# A nanobody on the helical face of a universal stress protein

The surface covered by this nanobody is mostly helical, with a strand and several loops around its edge. It belongs to a UspA-family universal stress protein from Cupriavidus, and the sequence used may be a single domain. All structures and binding effects described here are computed, and none has been checked by experiment.

Target sequence: MFKHILLPVDGSDQSRKAVSAAIEFARSTRARLTPYICKEEPRLSISMSAAVDTGSVESRLESAAREELSRIEAAAALAGVPCIGKTSSASAPHLGIIEKANELQCDVIFMASHGRKGLGKLLLGSVTQDVLSHSTIPVLVFR

Starting nanobody: DVQLQASGGGSVQAGGSLRLSCVASQNIFDFAAMGWYRQVPGSQRERVALISDKATDYAGSVEGRFTISRDNAKNSIYLQMNNLKPEDSAVYYCRAMGRKDYWGQGTQVTVSS

Numbering is sequential along each chain and follows no antibody scheme. On the target, Leu95 and Ile98 form a hydrophobic patch beside Glu99 and Asn102. His94, His134 and Asp130 lie under the nanobody's CDR2 loop, while Ser91 and Thr136 offer hydrogen bonds from flanking loops.

Every substitution is in the nanobody. Each variant is built from and compared with the reference, meaning the best design so far, initially the starting sequence.

## The CDR loops across the target face

Changing alanine 32 to tryptophan, serine 52 to isoleucine, aspartate 53 to threonine and lysine 54 to glutamate is predicted to weaken binding. In the reference, these residues respectively pack on target Ile98, hydrogen-bond to His94, hydrogen-bond to His134 and form a salt bridge with Asp130. The variant has no reliable pose, so its contacts are unknown. Glutamate could repel target Asp130, but the effects cannot be separated.

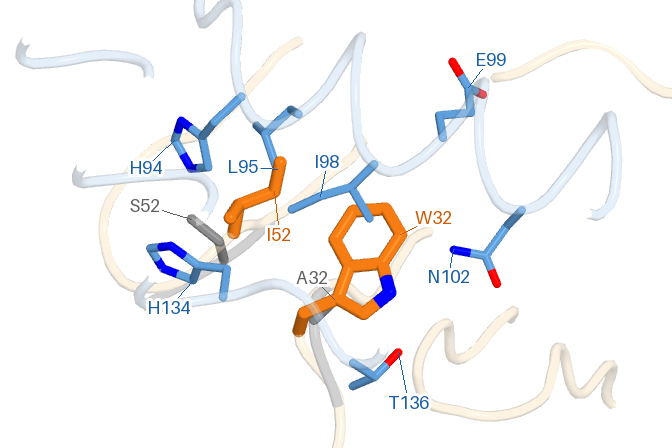
Alanine 32 to tryptophan and serine 52 to isoleucine, overlaid on the reference pose near target His94, Ile98 and His134, with old side chains gray, new ones orange and target residues blue. Throughout, dashed lines are the polar contacts of just the one model drawn; the description keeps to bonds found in a majority of the models.

Aspartate 53 to threonine with arginine 95 to asparagine probably impairs binding, according to the prediction. Both remove a charge: Asp53 bonds to target His134, and Arg95 pairs with target Glu99. The model cannot place this variant with confidence, perhaps because the neutral replacements fail to sustain those interactions.

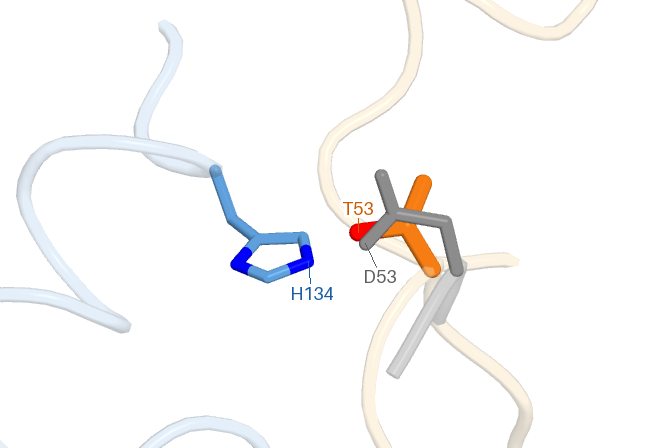
Aspartate 53 to threonine, overlaid on the reference pose beside target His134.

The variant combining isoleucine 51 to threonine, aspartate 57 to asparagine, glycine 98 to asparagine and arginine 99 to tyrosine is predicted to be affinity-lowering. Ile51 only grazes target Leu95, but Asp57 hydrogen-bonds to target Ser91, and Gly98 and Arg99 hold target Thr136 through their backbones. Disturbing both edges at once may explain why no dependable pose emerges.

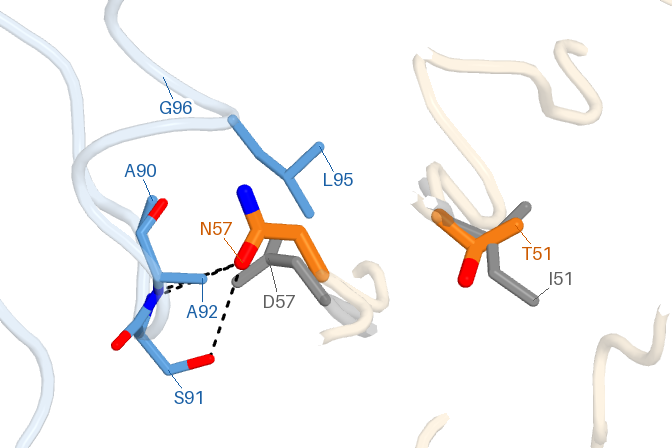
Aspartate 57 to asparagine and isoleucine 51 to threonine near target Ala90, Ser91 and Leu95.

According to the structural model, phenylalanine 31 to leucine, serine 52 to valine, aspartate 57 to leucine and glycine 98 to leucine together decrease binding. Phe31 merely brushes target Thr136, where Gly98 bonds. The hydrocarbon side chains at 52 and 57 cannot replace the hydrogen bonds to target His94 and Ser91, a possible reason for the uncertain placement.

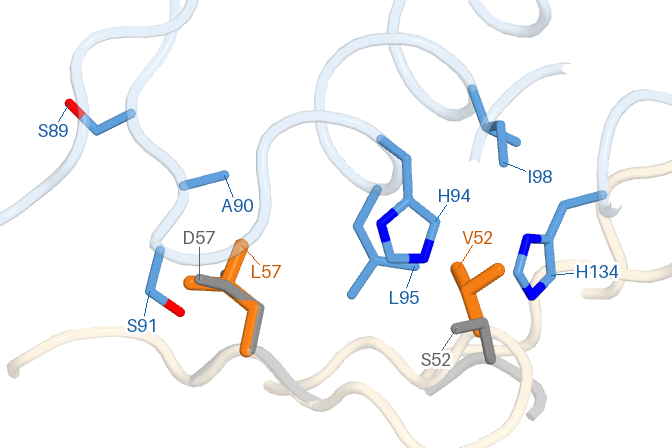
Aspartate 57 to leucine and serine 52 to valine, overlaid on the reference pose near target Ser91 and His94.

## The hydrophobic patch and its rim

When leucine 50 to glycine is introduced into the reference, predicted binding declines. Leu50 rests against target Leu95 and Glu99, and glycine has no side chain to fill that space. The pose becomes unreliable with this change alone, suggesting that the packing matters.

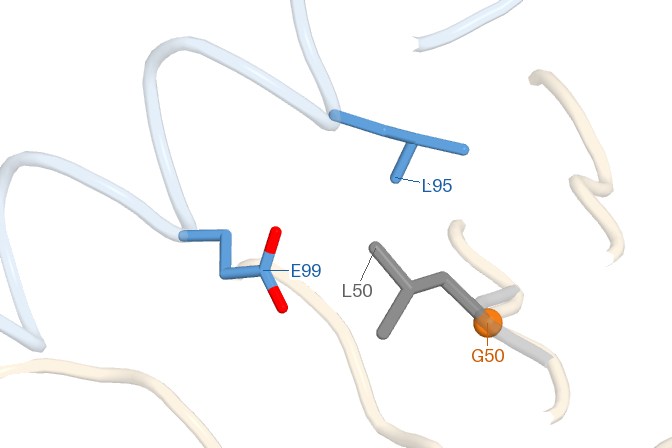
Leucine 50 to glycine, overlaid on the reference pose beside target Leu95 and Glu99.

Glycine 98 to phenylalanine weakens computed binding and leaves the pose unresolved. The reference bonds to target Thr136 through this glycine's backbone. Glycine permits backbone angles that other residues disfavor, so phenylalanine may distort CDR3 or simply crowd the contact.

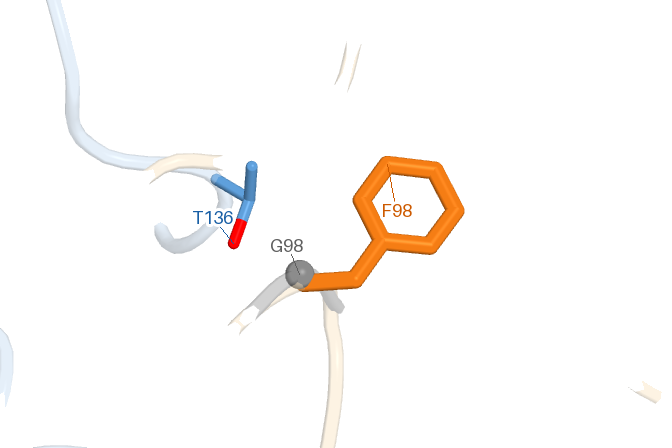
Glycine 98 to phenylalanine beside target Thr136.

Alanine 55 to lysine probably impairs binding in the model. Ala55 sits lightly against target Ala92, His94 and Leu95. With no trustworthy pose the cause is unclear, though a long, charged side chain may fit poorly there.

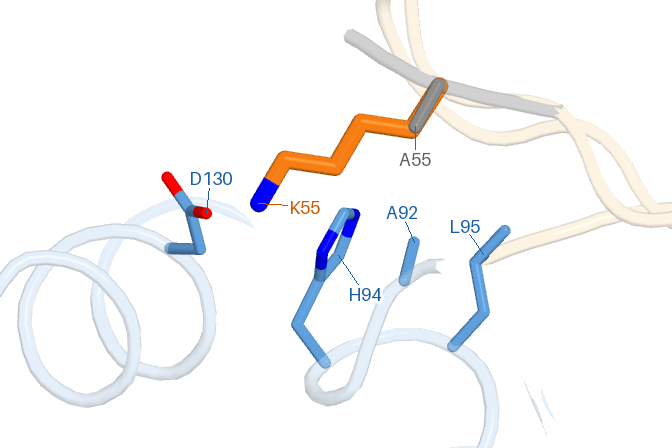
Alanine 55 to lysine, overlaid on the reference pose near target Ala92, His94, Leu95 and Asp130.

The alanine 32 to tyrosine variant is classed by the prediction as affinity-lowering. Alanine's methyl group packs on target Ile98. An aromatic ring could in principle bury more surface, but the model finds no settled arrangement, which hints at limited room.

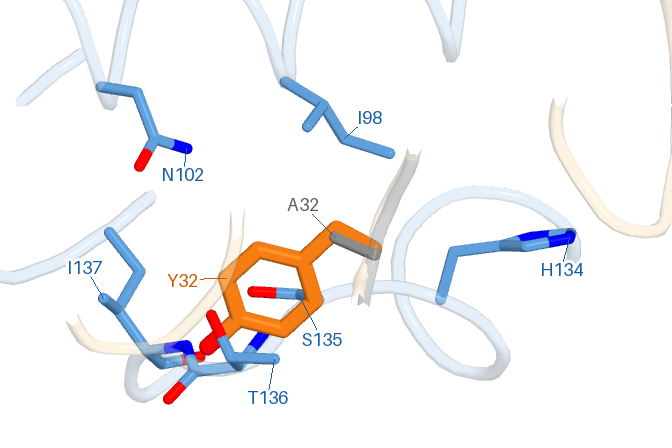
Alanine 32 to tyrosine, overlaid on the reference pose near target Ile98, His134 and Thr136.

In the structural model, alanine 32 to asparagine decreases binding, again without a credible pose. Asparagine is smaller than tyrosine but still larger than alanine, and it brings a polar amide toward target Ile98. Size is the simplest explanation shared by both results.

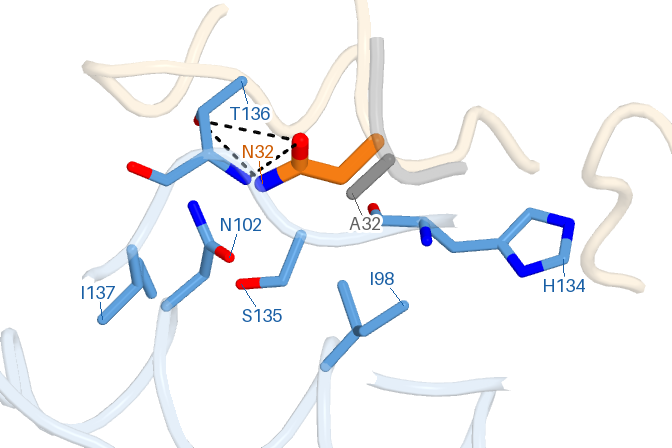
Alanine 32 to asparagine near target Ile98, His134 and Thr136.

## CDR2 between the histidines and Ser91

When aspartate 30 to glutamine, alanine 32 to leucine, serine 52 to aspartate and aspartate 57 to isoleucine enter the reference together, predicted binding falls. The original residues respectively skim target Thr136, pack on Ile98, bond to His94 and bond to Ser91. The new pose is uncertain. Added bulk at 32 and lost polarity at 57 are suspects, but a group result cannot judge each member.

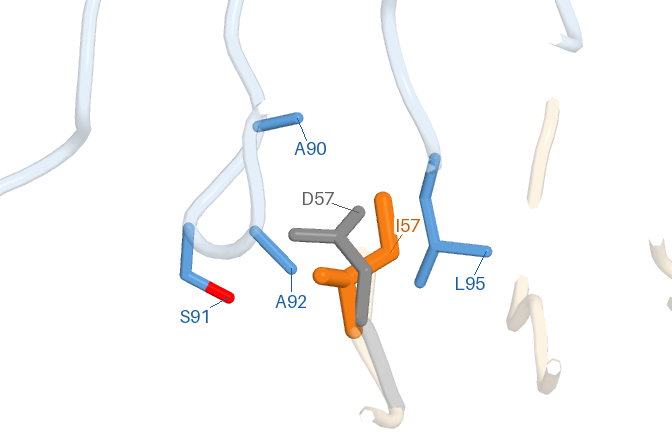
Aspartate 57 to isoleucine, overlaid on the reference pose near target Ala90, Ser91 and Leu95.

Serine 52 to alanine with tyrosine 58 to leucine is expected to weaken binding. Alanine lacks the hydroxyl that bonds to target His94, while Tyr58 has only a glancing contact with target Glu41. Either loss could contribute to the poorly defined pose.

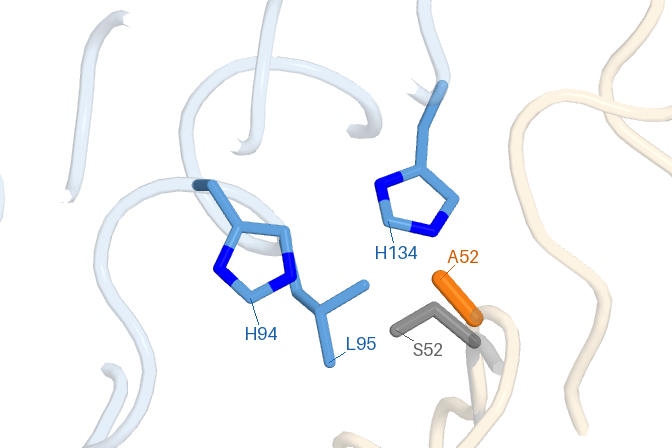
Serine 52 to alanine near target His94, Leu95 and His134.

Combining leucine 50 to histidine, serine 52 to leucine, threonine 56 to methionine and aspartate 57 to phenylalanine probably impairs modeled binding. Thr56 is only marginally in contact with target Ser91 and Leu95. The other substitutions put a polar ring by target Leu95 and nonpolar groups by His94 and Ser91. That mismatch may be why no convincing complex results.

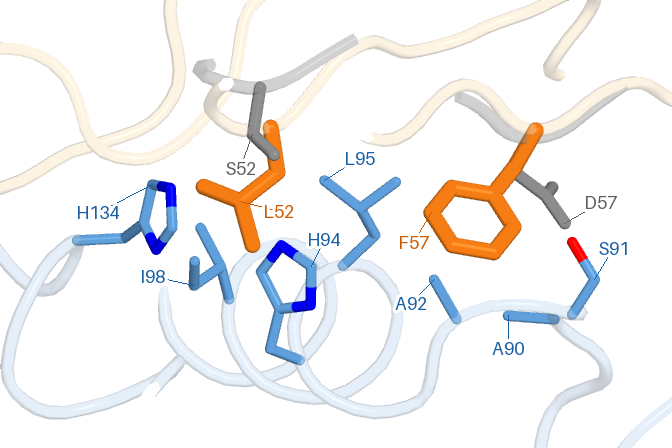
Aspartate 57 to phenylalanine and serine 52 to leucine, overlaid on the reference pose near target Ser91 and His94.

The serine 52 to aspartate variant is predicted to be strongly affinity-enhancing and becomes the reference. Serine bonds only to target His94, whereas aspartate bonds to both His94 and His134 and packs against Leu95 and His134. Its branched carboxylate appears well suited to bridging the histidines. This same substitution appeared earlier in an unfavorable combination, showing how companions can mask a useful change.

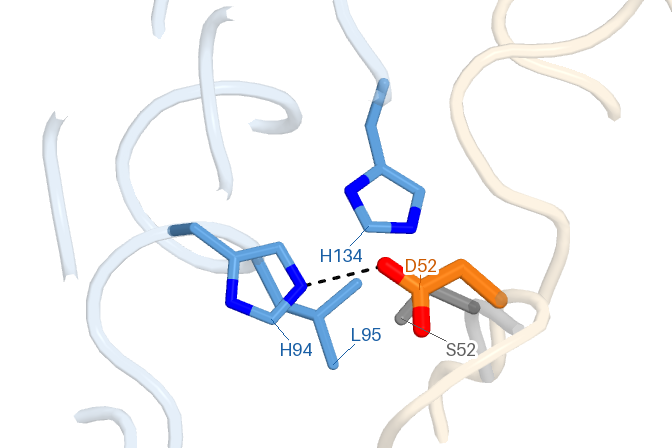
Serine 52 to aspartate near target His94, Leu95 and His134.

## CDR contacts around Asn102, Ser91 and Leu95

According to the structural model, alanine 32 to glycine with arginine 95 to lysine increases binding, and both are carried forward. Gly32 only grazes target Ile98, His134 and Thr136. Lys95 keeps the hydrogen bond that arginine makes to target Asn102 in the reference, but loses the salt bridge to Glu99. Nanobody Glu63 also comes near the like-charged target Glu41. These contacts do not explain the gain, and neither substitution is tested alone.

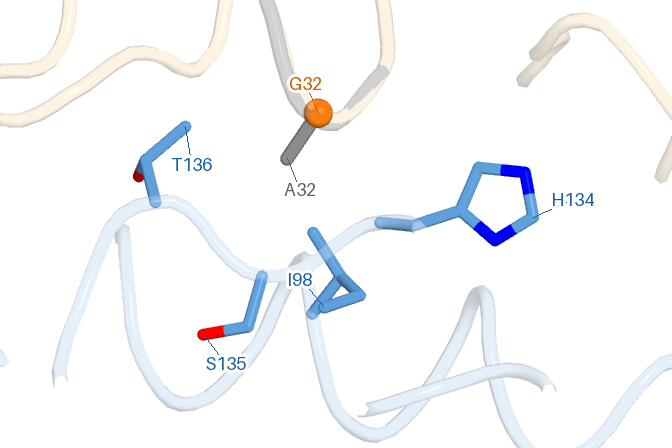
Alanine 32 to glycine near target Ile98, His134 and Thr136.

When aspartate 52 to glutamate, aspartate 57 to tyrosine, tyrosine 58 to aspartate and glycine 98 to alanine are introduced, predicted binding declines sharply and the pose is no longer dependable. Glutamate may be too long to bridge the target histidines, and tyrosine too bulky beside target Ser91. Asp58 could bring negative charge toward target Glu41, while Ala98 may disturb the backbone bond to target Thr136. Their individual shares are unknown.

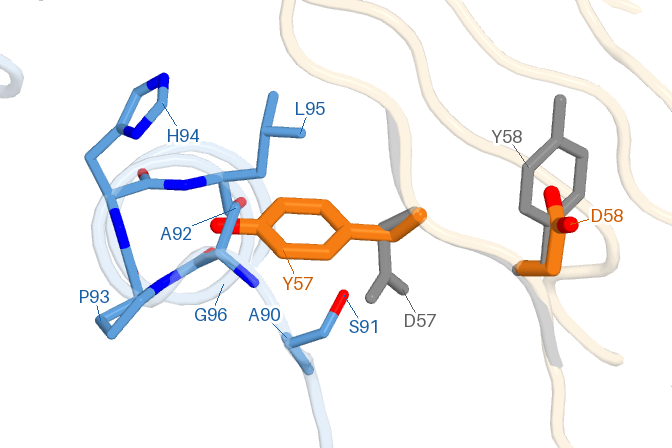
Aspartate 57 to tyrosine and tyrosine 58 to aspartate, overlaid on the reference pose near target Ala90, Ser91 and Leu95.

Together, phenylalanine 29 to asparagine, isoleucine 51 to glycine, aspartate 57 to serine and lysine 100 to arginine strengthen predicted binding, and all pass into the reference. Position 29 has no persistent target contact before or after, and position 51 still just brushes target Leu95. Ser57 keeps the bond to the backbone of target Ser91, giving up aspartate's bond to that side chain and its packing on Ala90.

Arg100 forms a backbone hydrogen bond to target Asn102, which lysine only approached. Nanobody Thr56 gains a backbone bond to target Ser91, and Met97 gains packing on target Ile98. The loops may be seating better, though no single substitution can take the credit.

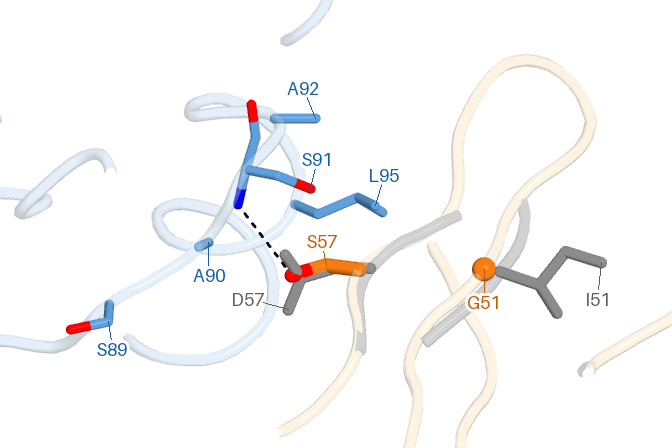
Aspartate 57 to serine and isoleucine 51 to glycine near target Ala90, Ser91 and Leu95.

Leucine 50 to aspartate probably impairs binding severely, with the model unable to settle on a pose. Leucine packs on target Leu95 and Glu99, so aspartate would bring a charge against the first and could repel the second. Taken with the glycine result, this suggests a need for nonpolar bulk here.

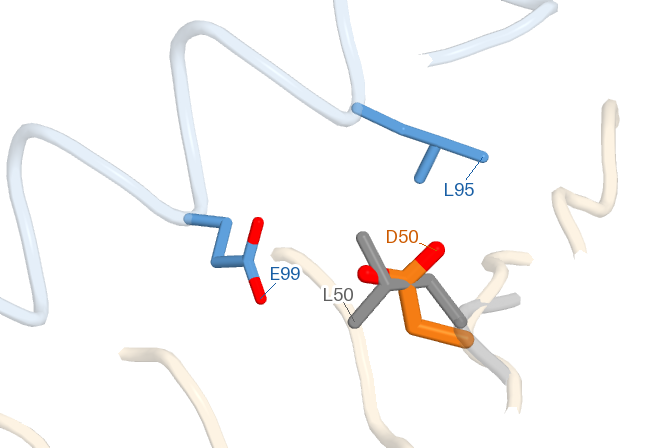
Leucine 50 to aspartate, overlaid on the reference pose beside target Leu95 and Glu99.

## What this surface asks of a binder

The best design overall carries Asn29, Gly32, Gly51, Asp52, Ser57, Lys95 and Arg100. Its interface is modeled with confidence, and its predicted binding is far better than that of the starting nanobody.

Final nanobody: DVQLQASGGGSVQAGGSLRLSCVASQNINDFGAMGWYRQVPGSQRERVALGDDKATSYAGSVEGRFTISRDNAKNSIYLQMNNLKPEDSAVYYCKAMGRRDYWGQGTQVTVSS

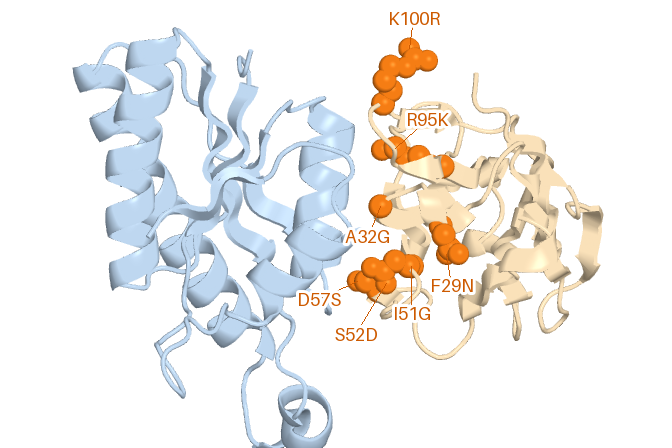
The whole final complex, with the target pale blue, the nanobody pale orange and side chains that differ from the start shown as orange spheres.

The predictions most clearly favor aspartate at nanobody position 52, between target His94 and His134, and leucine at 50, against target Leu95 and Glu99. They also favor very little side chain at 32 and glycine at 98, whose backbone joins that of Arg99 in holding target Thr136. Serine at 57 is compatible with bonding to target Ser91, as are Lys95 and Arg100 with bonding to target Asn102, though these are only tested in combinations.

The modeled interface also rests on retained nanobody residues. Asp53 bonds to target His134, Lys54 pairs with target Asp130, and Met97 packs on target Ile98, Glu99 and Asn102. Framework Tyr37 and Arg47 both engage target Glu99.

The predictions argue against enlarging positions 32 or 98, placing lysine at 55, and replacing Leu50 with glycine or aspartate. Hydrophobic replacements at 52 and 57 appear only in unfavorable combinations and deserve caution. Overall, the models favor compact polar groups at the target's histidines and Ser91, with nonpolar packing preserved over its Leu95 and Ile98.